The target is the DNA protection during starvation protein of Porphyromonas gingivalis.

Target sequence: MKKILEVTGLKEQQVAPVVKGLSGLLADLQVYYSNLRGFHWNIRGAEFFVLHEQYEKMYDDLAGKIDEVAERILQLGGKPENRFSEYLKVAEVKEEHELVCAASTLKNVTDTLQIIMAKERAIAEVAGEAGDEVTVDLMIGFLSGQEKLVWMLSAYATK

Starting nanobody binder, numbered sequentially along the chain: QVQLVESGGGLVQTGDSLRLSCAASGRLVLVHFMGWFRQAPGKERELVAAIRRKRDGTYYADFAKGRFTISRDNAKNMLYLRMSSLKPEDTAVYYCAASLNVYLTESEDEWEYWGQGTQVTVSS

The predicted pose of the binder on its target:
């Protein structure tokens, strides 16, 4: 059977930077996912019912995005990492421990989205240079939802 | 695109110290490693030292351990190599390099971006 990239018409050398970018993003998304689950479990205070549900919706959505990134890596001829110990070495998003209140968890989410969105914009740029319009579309789709989320979280956090 | 510009090379004597600098600019957000390679006349480029751009982690070739120190200043996008106890065998062109790989590699073919190089000459 022909190699995947021979069939799809993408050039291995040109998409190699896209695979590398997505591999870094995958690590960040996995740590973010774990942090959101911790926030969902441990959130306390007056905003409990809203944020308990909101953080769950967010990590359920994120699980789908993680799968899409891993599968895109495979479609581009790469190999996605699945070992959490390796994610922790690579990710710029840091594990969180003992965040239990609305203010601290919302700040963490906002800081995390900033890291993730900056990477997604850079991956879209690299993918465009490679002629990898499918990865560009994937990143724009992620950014679209994340920009909306940032606006909504900002409105929620306004006192 | 990432641009790398080295400075600080020169002629020094055995036992001297020297600090190389590398100014980085452009699309740095996807860069995971910064590093220094060197190439002596008639030899292939070899990794001298590498540092993770956003996380803790430094790596040194055996010949560099104890004598060379790699560091960075992310606010200024600068990479440094402090070389001490220099020997004539350290004479080489030193290159700043940047890698998009999530894991460290010593293979020069796997580093995407390179500076022009700076000459370090260590006299007897």
């Amino acid at each position: 059977m022909k190699k995947i990239l021979e069939v799809t018409g993408l050039k291995e050398q040109q998409v190699a930077p896209v695979v590398k970018g997505l591999s870094g993003l995958l690590a960040d998304l996995q740590v973010y996912y774990s942090n959101l689950r911790g926030f969902h479990w441990n959130i306390r205070g007056a905003e409990f019912f809203v944020l308990h549900e909101q953080y769950e919706k967010m990590y359920d959505d994120l699980a789908g995005k993680i799968d899409e990134v891993a599968e895109r890596i495979l479609q581009l001829g790469g190999k996605p990492e699945n070992r959490f110990s390796e994610y922790l070495k690579v990710a710029e998003v840091k594990e969180e421990h003992e965040l239990v209140c609305a203010a601290s968890t919302l700040k963490n989410v906002t800081d995390t989205l900033q890291i993730i969105m900056a990477k997604e914009r850079a991956i879209a740029e690299v993918a465009g240079e490679a002629g990898d319009e499918v990865t560009v579309d994937l990143m724009i789709g992620f950014l679209s939802g994340q920009e909306k989320l940032v606006w909504m979280l900002s409105a929620y956090a306004t006192k | 695109q990432v641009q790398l510009v080295e400075s600080g090379g020169g002629l020094v004597q055995t036992g001297d110290s020297l600090r190389l600098s590398c100014a980085a600019s452009g699309r740095l957000v996807l860069v995971h490693f910064m590093g220094w390679f060197r190439q002596a006349p008639g030899k292939e480029r070899e990794l001298v030292a590498a540092i993770r751009r956003k996380r803790d982690g430094t790596y040194y070739a055996d010949f560099a351990k104890g004598r060379f120190t790699i560091s960075r200043d992310n606010a200024k996008n600068m990479l440094y190599l402090r070389m001490s106890s220099l020997k004539p065998e350290d004479t080489a062109v030193y290159y700043c390099a940047a890698s998009l790989n999530v894991y460290l590699t010593e293979s020069e073919d796997e580093w995407e971006y390179w500076g022009q190089g700076t000459q370090v000459t260590v006299s007897s």

All structures and effects on binding described here are computed predictions, not laboratory measurements.

Problem: What happens when the binder receives two phenylalanines, through R55F in CDR2 and L100F in CDR3?

Solution: The pair is computed to be strongly unfavorable. R55 hydrogen-bonds to the backbone of target L88 and A91, whereas F55 only rests against V90 and A91. F100 keeps leucine's contacts with target P17 and K20, while binder V29 loses target K119. A ring with no hydrogen-bond donor is a plausible culprit at 55, but neither mutation is tested alone. The starting design remains the incumbent, the best so far.

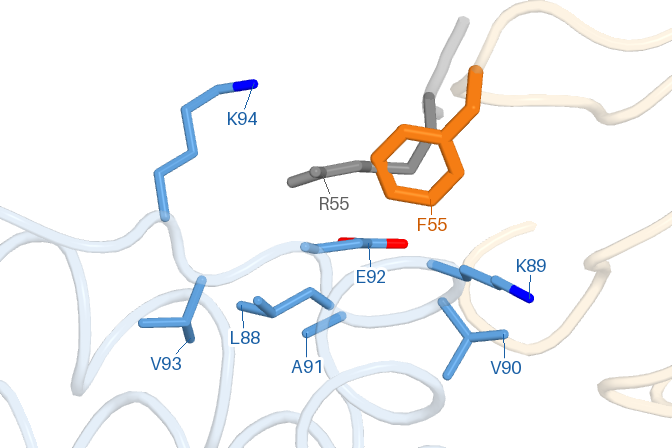
R55F beside target L88, V90 and A91, with the old side chain gray, the new one orange and target residues blue. Throughout, dashed lines are the polar contacts of just the one model drawn; only those that persist from model to model count as bonds in the text.

Problem: How does the binder fare with E112Y, which trades an acid for an aromatic ring in CDR3?

Solution: This mutation is computed to be very unfavorable and is discarded. E112 lies against target K20 and forms a salt bridge with it. Tyrosine cannot supply that negative charge, which may explain the result, though the variant has no reliable pose in which to inspect new contacts.

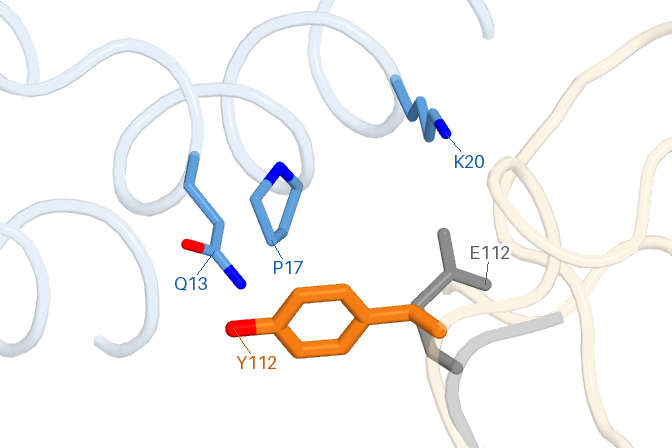
E112Y near target P17 and K20.

Problem: Suppose the binder takes L30I in CDR1 and R52Y in CDR2. What follows?

Solution: The computed effect is highly unfavorable, so the incumbent stays. Binder L30 nestles against K119, A122 and I123 on a target helix, and R52 both touches target K89 and hydrogen-bonds to its backbone. Isoleucine branches closer to the main chain, and tyrosine lacks arginine's flexible reach. Either could spoil the fit, but the variant cannot be placed with confidence.

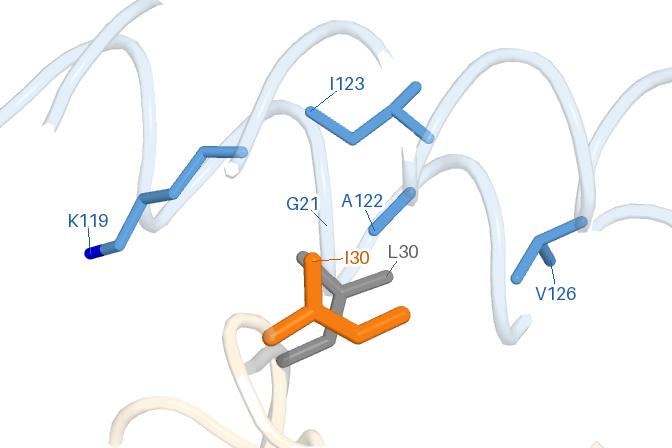
L30I near target K119, A122 and I123.

Problem: What does a positive charge do in the binder's CDR3 when introduced by Y103K?

Solution: It is computed to be about neutral, and the incumbent is kept. Y103 hydrogen-bonds to E81 in a target loop. K103 gives up that bond and sits near the like charge of target R83. The contacts look poorer than the outcome, suggesting that this bond is dispensable.

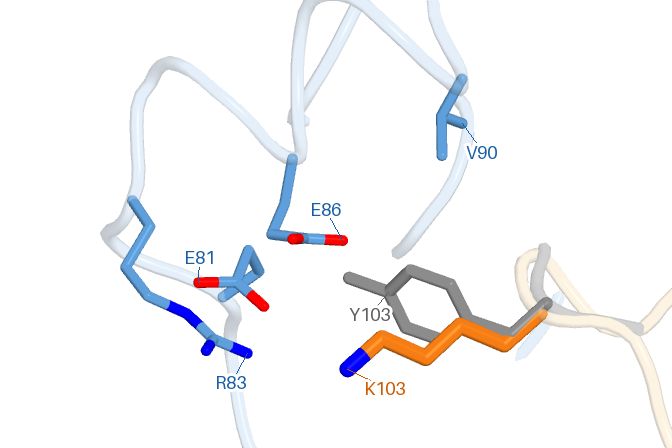
Y103K beside target E81 and R83.

Problem: What is the effect of V102E, which puts an acid in place of a small hydrophobic CDR3 residue?

Solution: The variant is computed to be markedly unfavorable and is dropped. Binder V102 fits against target S23 and V90, neither of which offers a countercharge. Stripping water from a carboxylate there would probably be costly, although no dependable pose emerges to show it.

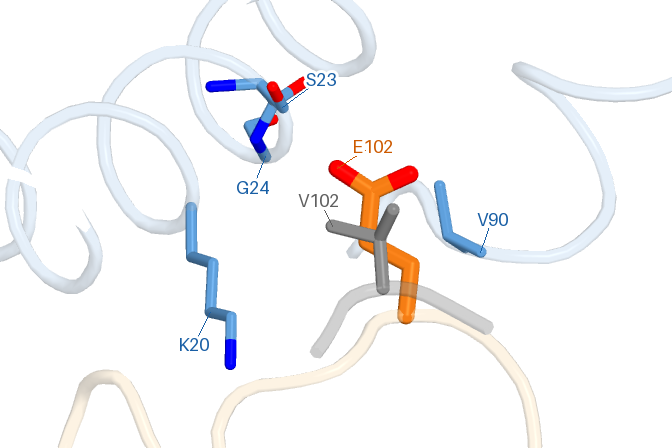
V102E near target S23 and V90.

Problem: In CDR2, R55K exchanges one basic side chain for another. How does the binder respond?

Solution: The exchange is computed to be favorable. Like arginine, K55 hydrogen-bonds to the backbone of target L88 and A91, and it adds packing against K89, V90 and A91. Its slimmer tip may let it settle closer while still donating to the backbone carbonyls. This variant becomes the incumbent.

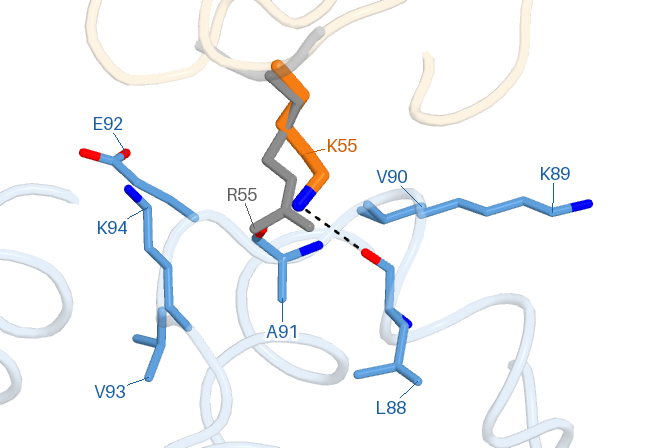
R55K beside target L88, K89, V90 and A91.

Problem: What comes of combining K55R in the binder's CDR2 with Y103F in CDR3?

Solution: Together they are computed to be strongly unfavorable, and the incumbent keeps K55 and Y103. Arginine retains the backbone bonds but loses lysine's packing. F103, lacking a hydroxyl, exchanges the bond to target E81 for contact with E86 and V90. The reversal undoes an earlier predicted gain, and F103 may add to the cost. Yet Y103K loses the E81 bond with little effect, so that loss alone is a poor explanation.

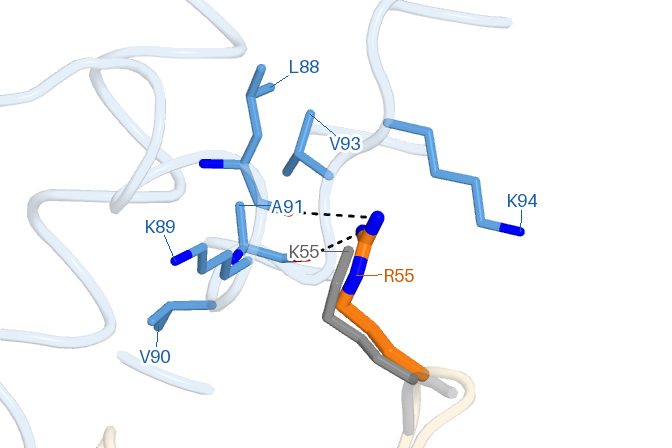
K55R beside target L88, K89, V90 and A91.

Problem: How does H32Q, replacing a CDR1 ring with a flexible amide, affect the binder?

Solution: This mutation is computed to be favorable, and Q32 joins K55 in the incumbent. Histidine and glutamine both only graze target G24 and V90, and binder K55 actually loses its packing on target K89 and V90. The contacts do not explain the gain.

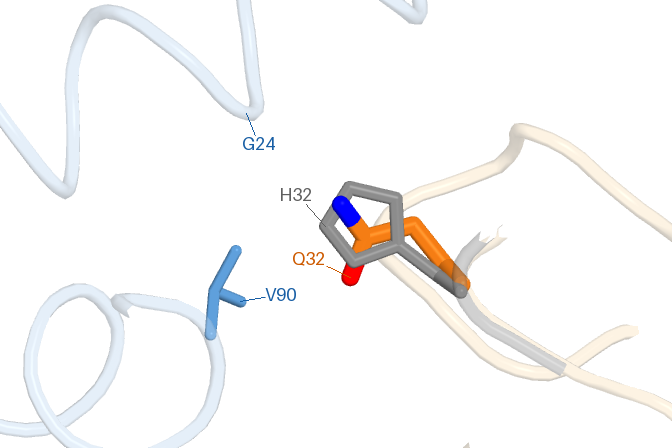
H32Q near target G24 and V90.

Problem: With V102F, the CDR3 residue stays hydrophobic but grows. What is the result?

Solution: The larger residue is computed to be very unfavorable and is not kept. F102 adds target K20 and G24 to valine's partners, S23 and V90. Elsewhere, binder V29 reaches target A122, K55 bonds to the K89 backbone, and N101 swaps packing on K20 for a hydrogen bond. However, binder L30 loses target K119 and K55 loses its packing on A91. The ring may be shifting the whole interface, so extra contacts need not mean a better fit.

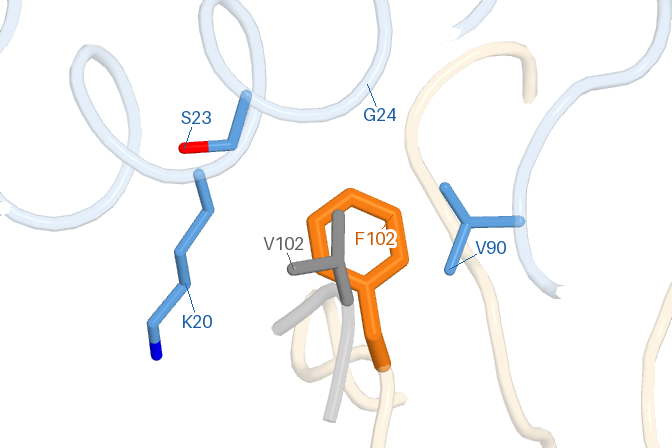
V102F beside target K20, S23, G24 and V90.

Problem: What happens when N101D turns an amide into an acid in the binder's CDR3?

Solution: The change is computed to be essentially neutral, leaving the incumbent in place. D101 leans on target K20 just as N101 does, forming no salt bridge, while binder K55 regains contact with target K89. A nearby opposite charge evidently does not guarantee a useful pairing.

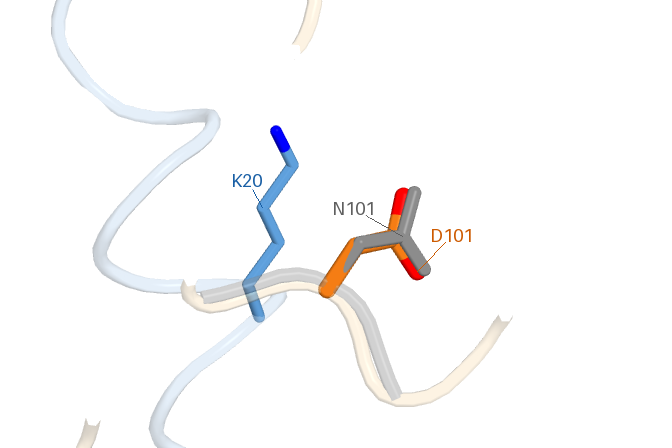
N101D beside target K20.

Problem: Two aspartates enter CDR3 through S99D and E112D. How does this variant compare?

Solution: Its computed effect is neutral, and neither mutation is retained. Binder S99 has no lasting target contact, but D99 forms a salt bridge with target K20. D112 preserves glutamate's packing and bridge to that lysine, while binder E110 loses its own bridge. K20 seems simply to exchange one acidic partner for another.

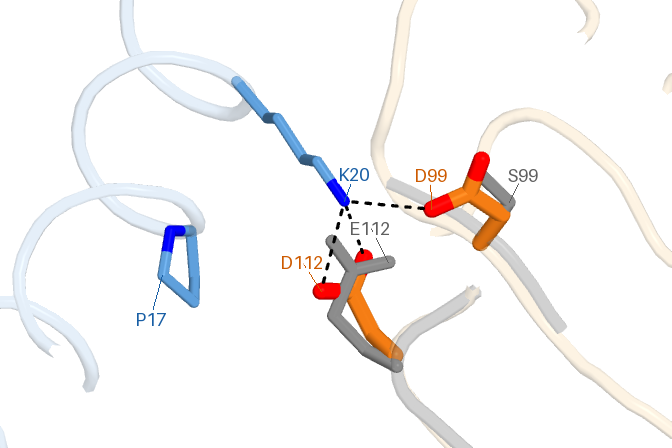
E112D and S99D near target P17 and K20.

Problem: What if the binder carries L30G in CDR1 along with K54Y in CDR2?

Solution: This combination is computed to be severely unfavorable, so the incumbent stands. Glycine removes the side chain that covers target K119, A122 and I123. Tyrosine removes the charge with which binder K54, lying against target E92, now forms a salt bridge. Both losses could matter, but the variant has no trustworthy pose and their shares are unknown.

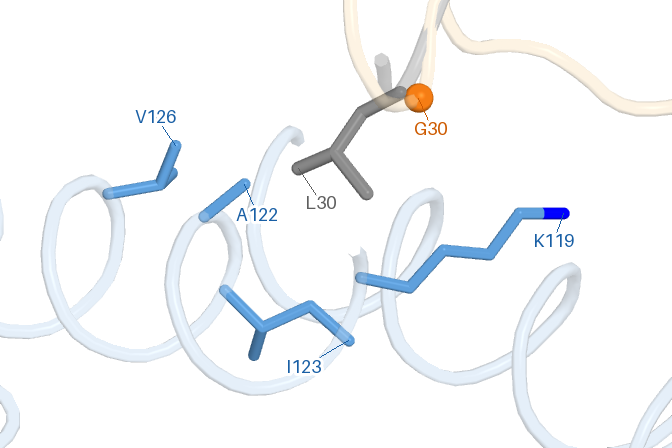
L30G near target K119, A122 and I123, with the variant laid onto the earlier design's pose.

Problem: How does the binder do when S99D is paired with N101G, both in CDR3?

Solution: The pair is computed to be neither favorable nor unfavorable, and is set aside. D99 again bridges to target K20 while binder E110 lets go. G101 only brushes K20, where asparagine packs against it, and binder E112 gains contact with target P17. The acids again appear to compete, and the side chain at 101 seems expendable.

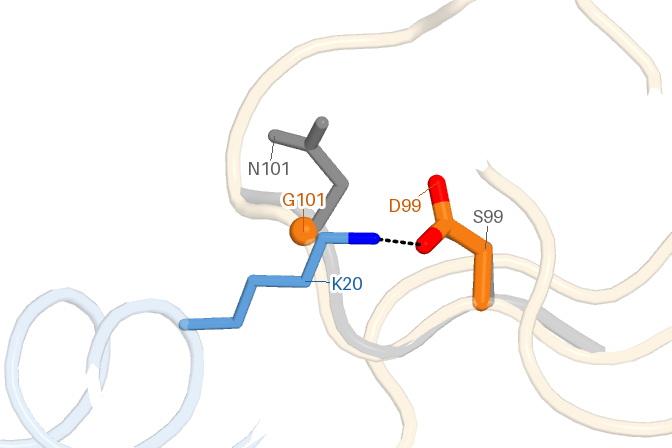
N101G and S99D near target K20.

Problem: What does E108P, a proline in the binder's CDR3, bring about?

Solution: The computed outcome is practically unchanged, as is the incumbent. Neither glutamate nor proline holds a steady contact with the target. Proline restricts the backbone, but the loop apparently tolerates this without profiting from it.

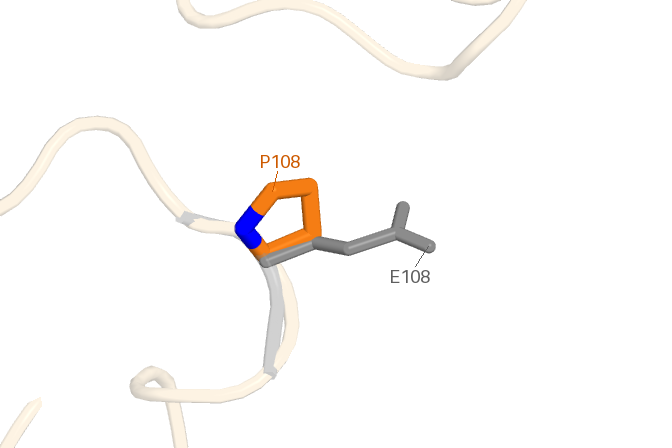
E108P, with no target residue close enough to be drawn.

Problem: What results from R53W in the binder's CDR2 together with N101G in CDR3?

Solution: These mutations are computed to be favorable, and both enter the incumbent. Neither R53 nor W53 touches the target consistently, and G101 reduces asparagine's packing on target K20 to a glancing contact. The contacts therefore leave the gain unexplained. A change in loop shape is possible, but neither mutation is tested alone.

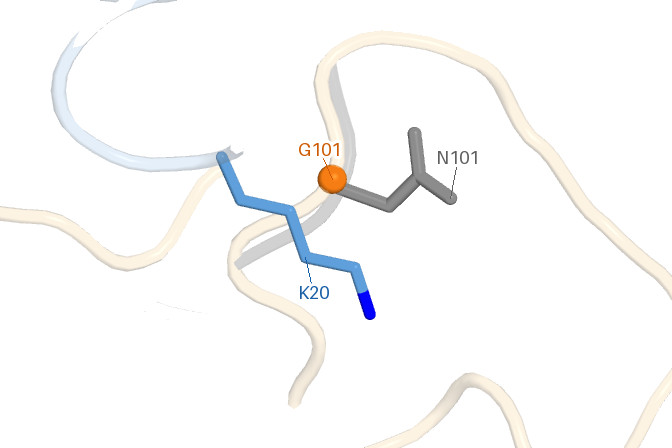
N101G near target K20.

Problem: How do R52E in CDR2 and Y103K in CDR3 affect the binder?

Solution: They are computed to be unfavorable, and the incumbent holds. R52 rests against target K89, whereas the shorter E52 hardly reaches it despite their opposite charges. K103 again gives up target E81 and approaches R83. Binder V29 gains target A122, but R27 loses its salt bridge to E129. Since Y103K alone is neutral in the starting design, R52E is the likelier cause, though the background has changed.

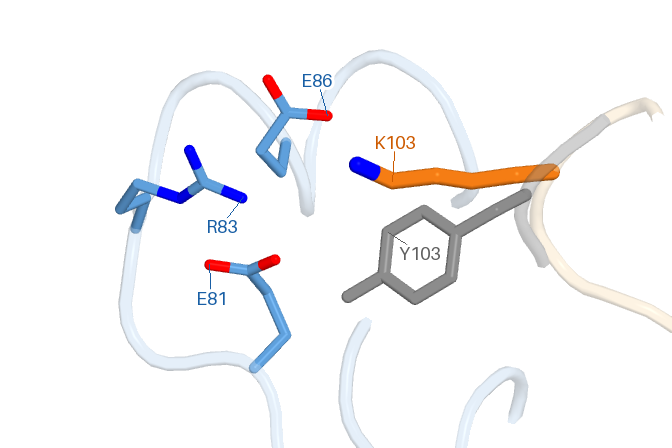
Y103K beside target E81 and R83.

The best design overall carries H32Q, R53W, R55K and N101G. It is computed to be far more favorable than the start, with a confidently predicted interface.

Final sequence: QVQLVESGGGLVQTGDSLRLSCAASGRLVLVQFMGWFRQAPGKERELVAAIRWKKDGTYYADFAKGRFTISRDNAKNMLYLRMSSLKPEDTAVYYCAASLGVYLTESEDEWEYWGQGTQVTVSS

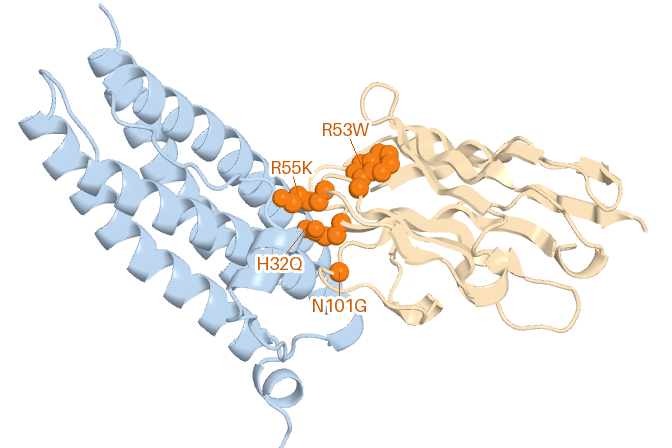
The final complex, with the target pale blue, the binder pale orange and side chains that differ from the start as orange spheres.

The predictions favor a binder that holds this target with all three loops. In CDR1, R27 pairs with target E125 and E129, while the hydrophobic V29 and L30 cover the helix at A118, K119, A122 and I123. In CDR2, they favor lysine at 55 to bond with the backbone of target L88 and A91, with R52 lying along K89 and a positive charge at 54 facing E92. Support for keeping L30, R52 and K54 comes only from paired mutations, and R27 and V29 are never varied.

In CDR3, the favored arrangement has L100 against target P17 and K20, a small hydrophobic residue at 102 against S23 and V90, and acids at 110 and 112 around K20. Y103 bonds to target E81, although lysine is tolerated there. Q32 and the W53 and G101 pair help in the predictions without a clear contact to explain why.

The predictions argue against an acid or a bulky ring at 102 and against replacing the acid at 112 with a ring. Phenylalanine at 55, 100 or 103 is suspect, though seen only in combinations, and further acids around target K20 bring no computed benefit.